The target is a tRNA (guanine-N(1)-)-methyltransferase C-terminal domain-containing protein from Candidatus Cloacimonadota, possibly just one domain of it: MKNNIYLGLVHYPIYNKYHEVVKTSITNLDLHDISRSCLTFGLKKYYVIHPLESMKNLIDKIGGFWQSDVARKYNQDRVDALEIMQHSYSIENAIKQIENQEGVIPIVITTTAKKSENSLSFSNVSTVIPADKPILILFGTGNGLHEGVINSSDYVLEPISGAGKYNHLSVRSAVAIILDRLTSIE

The starting design is a 69-residue minibinder: QLFTREEVEALIDELYEARDAFRANPSSETFNATGDAFLRVFSVAEYVDEESFKLIEAALDEIDVEFNQ

Folding the sequences together gives this model.
Amino acid sequence: MKNNIYLGLVHYPIYNKYHEVVKTSITNLDLHDISRSCLTFGLKKYYVIHPLESMKNLIDKIGGFWQSDVARKYNQDRVDALEIMQHSYSIENAIKQIENQEGVIPIVITTTAKKSENSLSFSNVSTVIPADKPILILFGTGNGLHEGVINSSDYVLEPISGAGKYNHLSVRSAVAIILDRLTSIE
Amino acid sequence: QLFTREEVEALIDELYEARDAFRANPSSETFNATGDAFLRVFSVAEYVDEESFKLIEAALDEIDVEFNQ
């Protein structure tokens, strides 16, 4: 995969189990594990997408703590991983930041647990997307991305298939699996 | 569910205790314990009242400033 890839973890707009549109909480496991996965697979940035200013301010303090010279001395591996993490108020703001950095608007790919006939297969991503286009891949928290987000994306990625009916992967696991399938060396 | 003021203060006390342990014996172990305590305080910020949120902000700011000196 030669494209510059960006990840967005969407905390709003998200469905809850009652199909209501909600904001979801930011978790420490997601922040750290997704940052490590993004760094491992060579992604450019991990956007934590949450609309609240108070959450921005707290995420910035996490960044400050692990960007310190002290952190570099005692845990450089965590420093390296968390440098990839950044807050964004919205998907649109993340897209604008990517456009500013890359000089072009990214191709937006959404993920879902639902199979559809129009899903983009993992193997076809590099075939249908020009190599000079940046990619923003969006993951949902809670019970998934609002349908407006999916409907406005350029592609919807095929879901991860399991061996049976159990389909309750954590988002951290889904990220690691999808990033490996998209970026794997053959 | 909301965390009580007492629960918030206990997490902040754990953060300061971890920071103090790092000051006394700087190491990867004591640094990582401080970082983990920092994250535990962060993790409850969405679930507390306004007064407790201000306590959390102040505690995280203090640690952030200290480690960036």

The site on the target is largely helical. Ile26, Leu31, Leu58 and Ile62 form a nonpolar patch, which continues through Phe65 and Trp66 to Val70 and Tyr74. Around it lie polar side chains, including Ser25, Asn28, His32, Lys61 and Asn75. The binder meets this surface mainly with its second and third helices and the loop between them.

All structures here are computed, and each change in binding is a model's estimate rather than a measurement. Mutations are always in the binder, and each variant is compared with the running best, which at first is the starting design.

Pro26Tyr + Phe53Leu is predicted to bind more weakly. In the loop before the second helix, Tyr26 rests against the target's Tyr74, which the proline only grazed. In the third helix, Phe53 lay against the target's Ser54 and Leu58, whereas the smaller leucine just brushes Ser54. The lost cover over Leu58 is a plausible cost, though the pair does not separate the two effects.

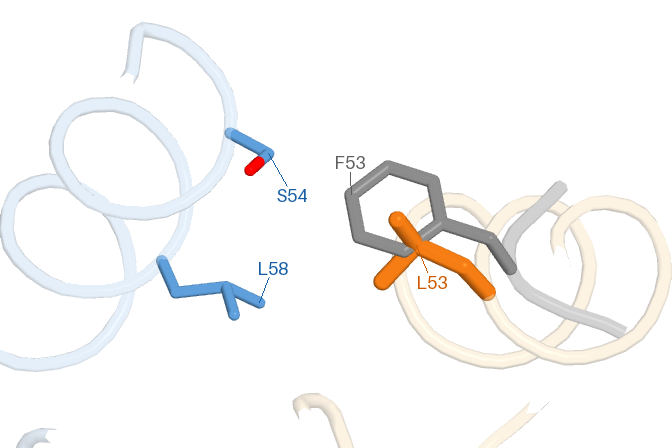
Phe53Leu beside the target's Ser54 and Leu58, with the old side chain gray, the new one orange and target residues blue. In every panel, a dashed line is a polar contact in that particular model; only those that persist from model to model count as bonds in the text.

Leu39Asp leaves the modelled interaction about the same, and is not carried forward. Leu39, in the second helix, packs against the target's Asn28, His32, Ile62 and Trp66. Aspartate gives up the nonpolar contact with Ile62 but hydrogen-bonds to His32 and Trp66, whose rings both carry nitrogen donors. The binder's Glu57 and Asp64 also gain contact with the target's Lys61. These gains may offset the lost packing.

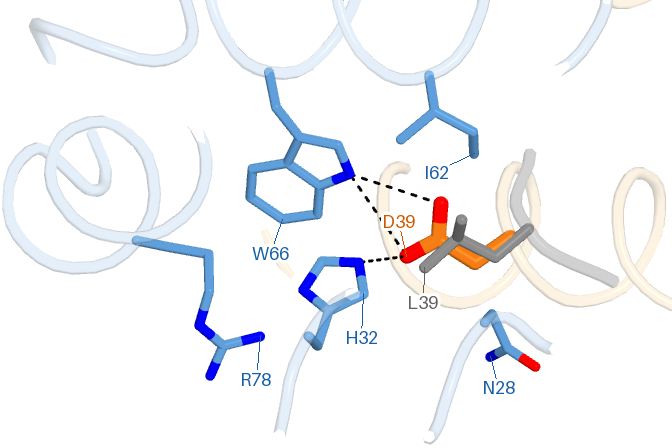
Leu39Asp among the target's Asn28, His32, Ile62 and Trp66.

With Phe42Leu + Ser43Gly, the modelled interaction gets much weaker. Phe42 reaches from the second helix into the target's nonpolar patch, touching Ile26, Leu31, Leu58 and Ile62, and leucine keeps only the last two. Ser43 had little contact to lose, but glycine tends to loosen a helix, and the backbone hydrogen bond from the binder's Leu39 to the target's Asn28 disappears. An underfilled patch, a looser helix or both could be responsible.

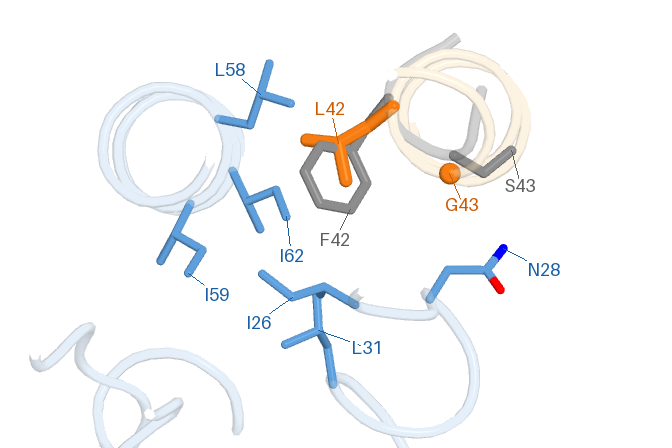
Phe42Leu + Ser43Gly with the target's Ile26, Asn28, Leu31, Leu58 and Ile62.

Phe38Tyr is expected to hurt badly. This second-helix ring sits against the target's Lys61, Ile62 and Phe65. Tyrosine keeps those contacts and adds a hydrogen bond to the backbone of Lys61, but the binder's Asp61 stops packing on that lysine, and its Asp64 loses the target's Gly64 and Phe65. Making room for the hydroxyl may disturb the neighboring third helix. A new hydrogen bond has to be weighed against what moves to accommodate it.

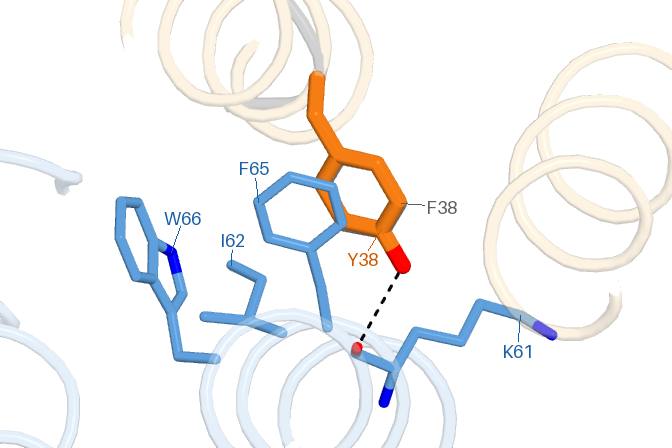
Phe38Tyr against the target's Lys61, Ile62 and Phe65.

Phe53Gln weakens the modelled interaction. Like leucine before it, glutamine makes only glancing contact with the target's Ser54 and none with Leu58. This time the mutation stands alone, which supports the idea that the broad ring contributes by covering Leu58.

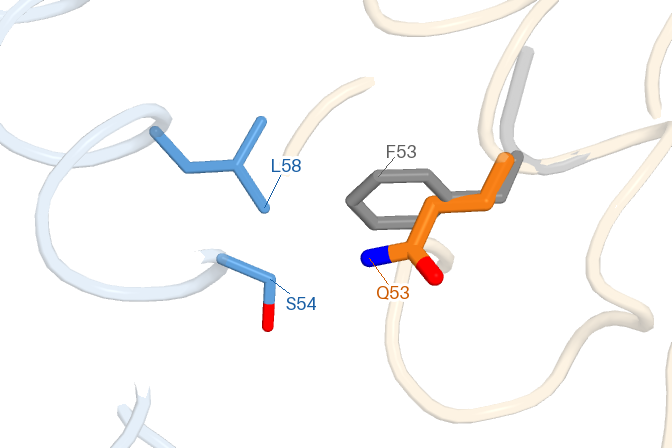
Phe53Gln near the target's Ser54 and Leu58.

Phe53Lys is predicted to bind far more weakly. Lysine also leaves the target's Leu58 and scarcely reaches Ser54, and the binder's Glu46 loses its hydrogen bond to the target's His50. All three replacements give up the same ring packing. The larger penalty here may come from putting a charge beside a nonpolar surface.

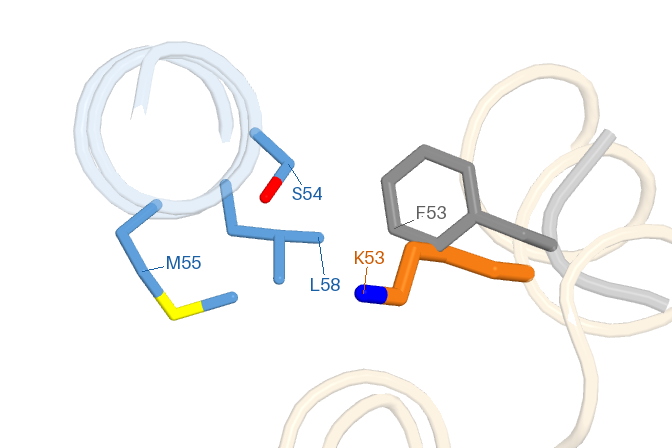
Phe53Lys near the target's Ser54, Met55 and Leu58.

Asn32His is expected to hurt. Asn32, early in the second helix, hydrogen-bonds to the target's Asn75, and histidine keeps that bond while adding some packing. However, the binder's Ser28 and Glu46 lose their hydrogen bonds to the target's Tyr74 backbone and His50, respectively. The bulkier ring may shift how the helix sits, although the contacts do not single out a cause.

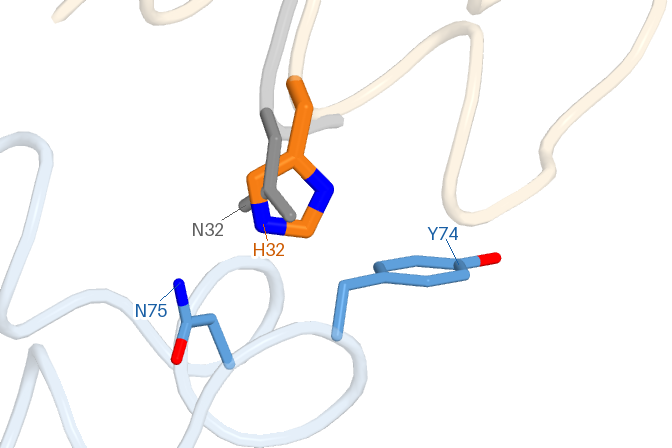
Asn32His beside the target's Tyr74 and Asn75.

The modelled interaction gets weaker with Phe38Ile + Asn68Gly. Isoleucine is nonpolar but short and branched, so it reaches the target's Phe65 and misses Lys61 and Ile62. Near the binder's C-terminus, glycine removes the hydrogen bond that Asn68 made to the backbone of the target's Gly64. The binder's Asp64 loses its contacts too, so the decline cannot be pinned on either mutation.

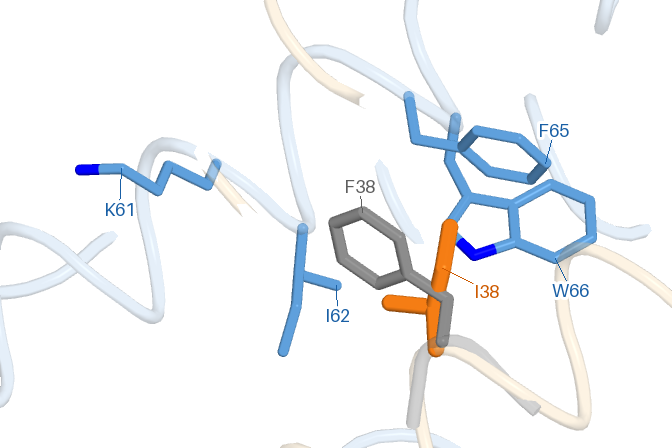
Phe38Ile with the target's Lys61, Ile62 and Phe65.

Phe31Tyr + Phe38Ile is likewise predicted to bind more weakly. Phe31, in the second helix, is surrounded by the target's Phe65, Val70, Ala71, Tyr74 and Asn75. Tyrosine keeps most of this packing, trades Asn75 for Trp66, and hydrogen-bonds to the target's Ser68 and Phe65 backbone. Ile38 again reaches only Phe65. That shared loss makes the isoleucine a suspect, and leaves the value of Tyr31 itself unsettled.

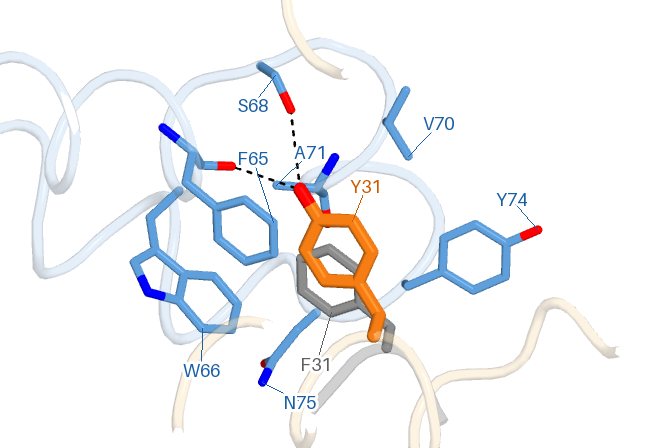
Phe31Tyr among the target's Phe65, Trp66, Ser68, Val70, Ala71 and Tyr74.

Phe22Trp makes the modelled interaction weaker. Phe22 reaches from the first helix to the target's Val70 and Tyr74, and tryptophan touches the same residues. The larger ring finds no new partner, but the contacts do not explain the decline.

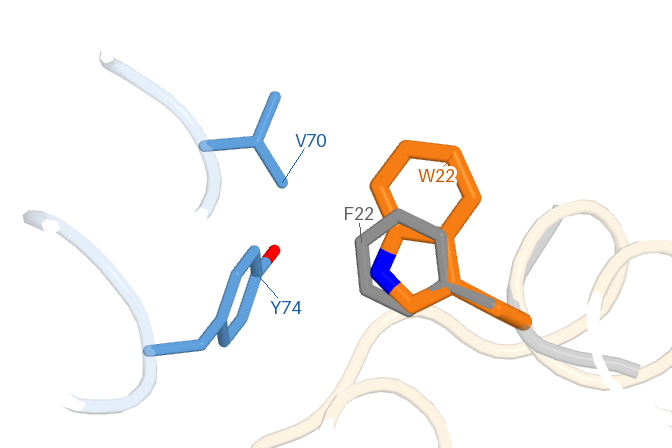
Phe22Trp against the target's Val70 and Tyr74.

Asp61Leu is expected to hurt severely. Asp61, on the third helix, lies against the target's Lys61 and forms a salt bridge with it. Leucine cannot pair with that positive charge, and the model no longer places the binder with confidence. There are thus no reliable new contacts to read, but the result suggests that the charge pair helps position the binder.

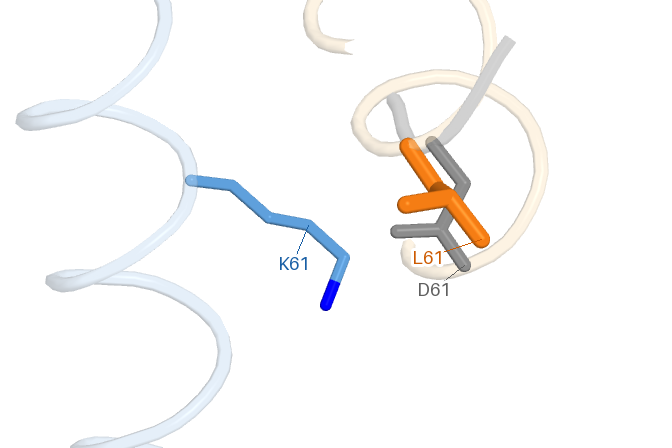
Asp61Leu and the target's Lys61.

For Tyr16Phe + Thr34Val, the prediction is weaker binding. Both mutations remove a hydroxyl. Position 16, in the first helix, has no consistent contact with the target either way, and Val34, in the second, touches the target's Phe65 just as threonine did. Only small shifts appear elsewhere, so the interface offers no clear reason.

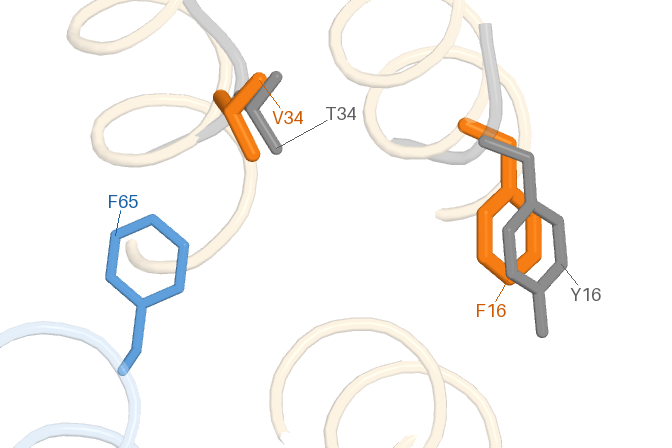
Tyr16Phe + Thr34Val, with the target's Phe65.

Glu46Ser is predicted to bind more tightly, and becomes the running best. Glu46, in the loop after the second helix, hydrogen-bonded to the target's Ser25 and His50 and packed against Ser25 and Met55. Serine keeps only the packing on Ser25, and the backbone bond from the binder's Leu39 to the target's Asn28 also goes. Lost contacts cannot account for a gain. One possibility is that confining a long, charged side chain and stripping away its water cost more than its hydrogen bonds returned.

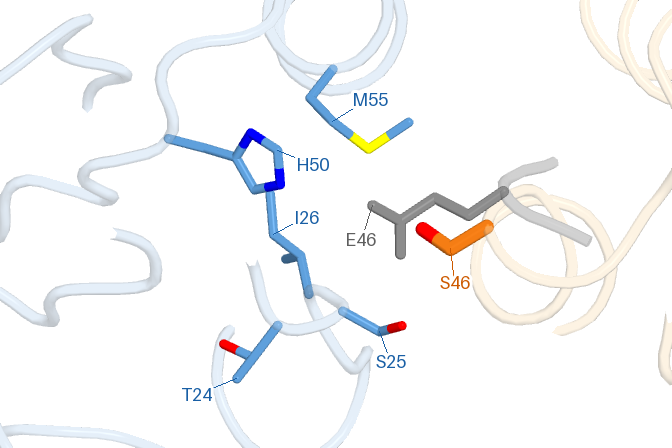
Glu46Ser near the target's Ser25, His50 and Met55.

Adding Asp64Tyr to that design strengthens the modelled interaction, so it too is carried forward. Asp64, on the third helix, touched the target's Gly64 and hydrogen-bonded to the backbone of Phe65. Tyrosine gives up the bond and lies against both Gly64 and Lys61. A flat ring suits the open surface over a glycine and the hydrocarbon stem of a lysine. That fit apparently outweighs the lost bond and the packing shed by the binder's Thr34 and Asn68.

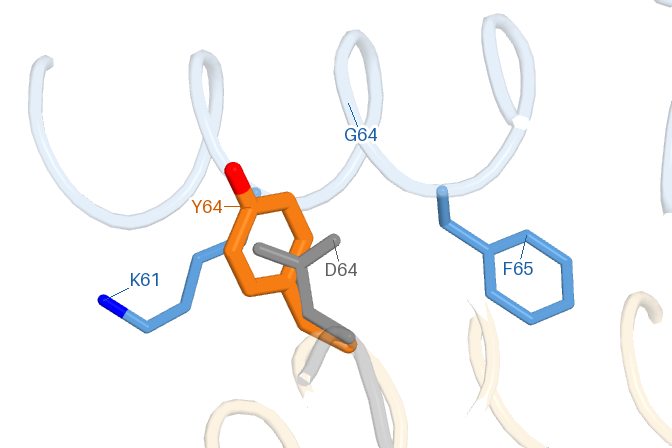
Asp64Tyr with the target's Lys61, Gly64 and Phe65.

Phe31Trp is predicted to bind much more weakly than the running best. Phe31 now touches the target's Trp66 along with Phe65, Val70, Ala71, Tyr74 and Asn75. Tryptophan keeps all of these except Asn75, a small change for so large a penalty. The pocket may already be well filled by phenylalanine, leaving the double ring an awkward fit.

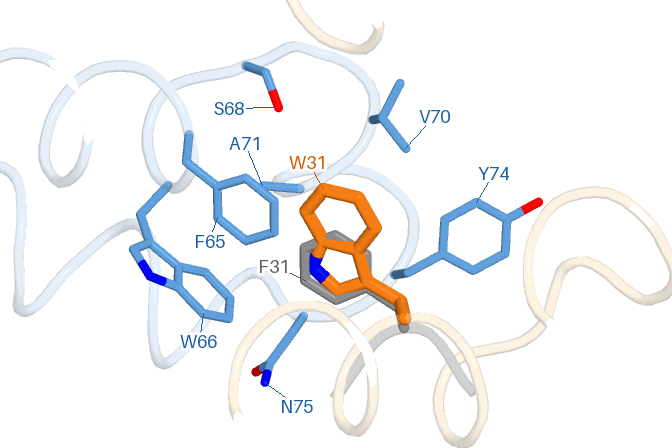
Phe31Trp among the target's Phe65, Trp66, Val70, Ala71, Tyr74 and Asn75.

Ser28Ala + Asp36Ala is expected to help, and both mutations join the running best. These second-helix residues give up a hydrogen bond to the backbone of the target's Tyr74 and a salt bridge to its Arg78, respectively. Meanwhile the binder's Thr34 regains the target's Phe65, and its Leu39 recovers the backbone bond to the target's Asn28. Alanine favors helices, so a steadier or better-seated helix could explain the gain, though neither mutation can be credited alone.

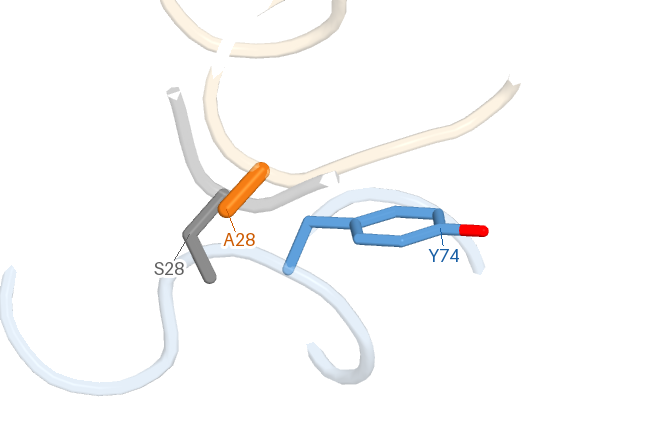
Ser28Ala beside the target's Tyr74.

With Pro26Ala + Leu39Asn, the modelled interaction weakens sharply. Position 26 only skims the target's Tyr74, before and after. Asn39 hydrogen-bonds to the target's His32 and Trp66 and leaves Ile62, while the binder's Phe42 loses the target's Ile59. Aspartate made much the same exchange at position 39 without a predicted penalty, so lost leucine packing is an incomplete explanation. The absent charge, a more flexible loop without proline, or the mutations adopted since then could all matter.

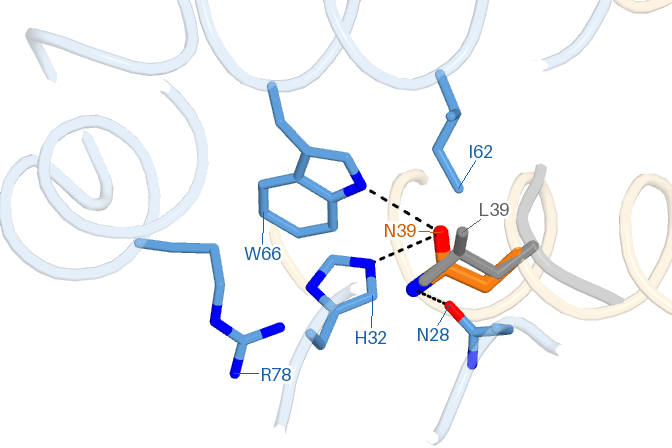
Leu39Asn among the target's Asn28, His32, Ile62 and Trp66.

Ala45Leu + Leu60Lys is expected to hurt greatly. Ala45, in the second helix, only grazed the target's Leu58, as did Leu60 in the third, which also brushed the target's Lys61. The variant has no dependable modelled position on the target. Added bulk at 45 could crowd the helices, and lysine at 60 could disrupt the binder's own packing or repel Lys61, but these remain guesses.

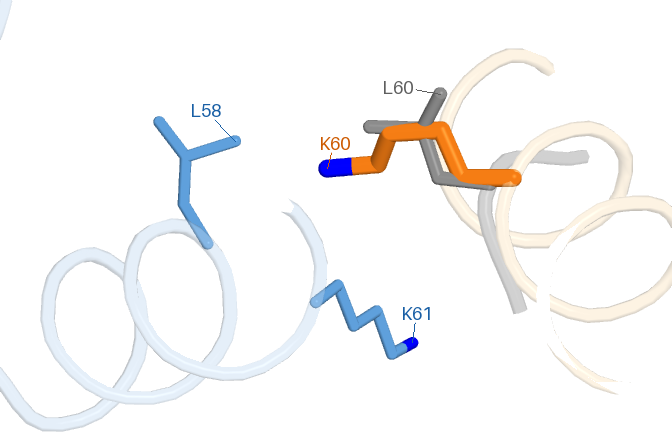
Leu60Lys with the target's Leu58 and Lys61.

The best design overall carries Ser28Ala + Asp36Ala + Glu46Ser + Asp64Tyr. It is predicted to bind far more tightly than the starting design, and its interface is modelled with confidence. Its sequence is: QLFTREEVEALIDELYEARDAFRANPSAETFNATGAAFLRVFSVASYVDEESFKLIEAALDEIYVEFNQ

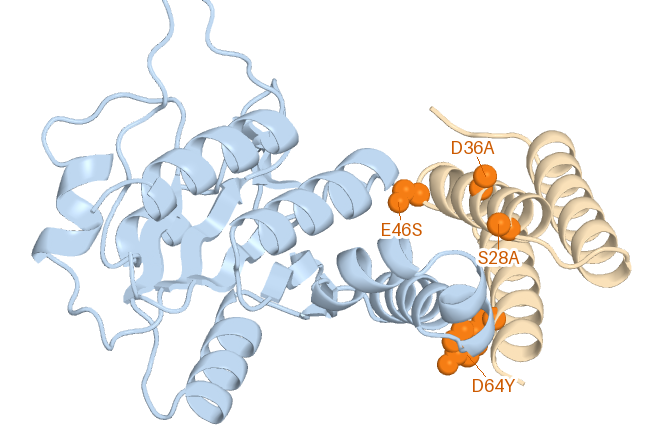
The whole final complex, with the target pale blue, the binder pale orange and the side chains that differ from the start as orange spheres.

The predictions favor a binder that covers this target's nonpolar surface with phenylalanines. The binder's Phe31 fills the pocket around Phe65, Val70 and Tyr74, and Phe22 covers its edge. Phe38 sits on the target's Ile62 and Phe65, Phe42 reaches into the patch around Ile26, Leu31 and Leu58, and Phe53 covers Leu58 from the third helix. Size appears to matter in both directions: tryptophan at 22 or 31, tyrosine at 38, and glutamine or lysine at 53 each weaken predicted binding alone. Smaller nonpolar residues at 38, 42 and 53 also accompany declines, though only in paired mutations.

Around these rings, the predictions favor keeping the binder's Asp61 paired with the target's Lys61, Tyr64 lying over Lys61 and Gly64, and a compact Asn32 bonded to Asn75. Binder position 39 accepts leucine or, in the starting design, aspartate. Small, uncharged residues are favored at 46 and, as a pair, at 28 and 36, while leucine at 45 together with lysine at 60 is best avoided. Adding polar contacts for their own sake finds little support, since every step that improves predicted binding gives up a hydrogen bond while leaving the central phenylalanines and Asp61 in place.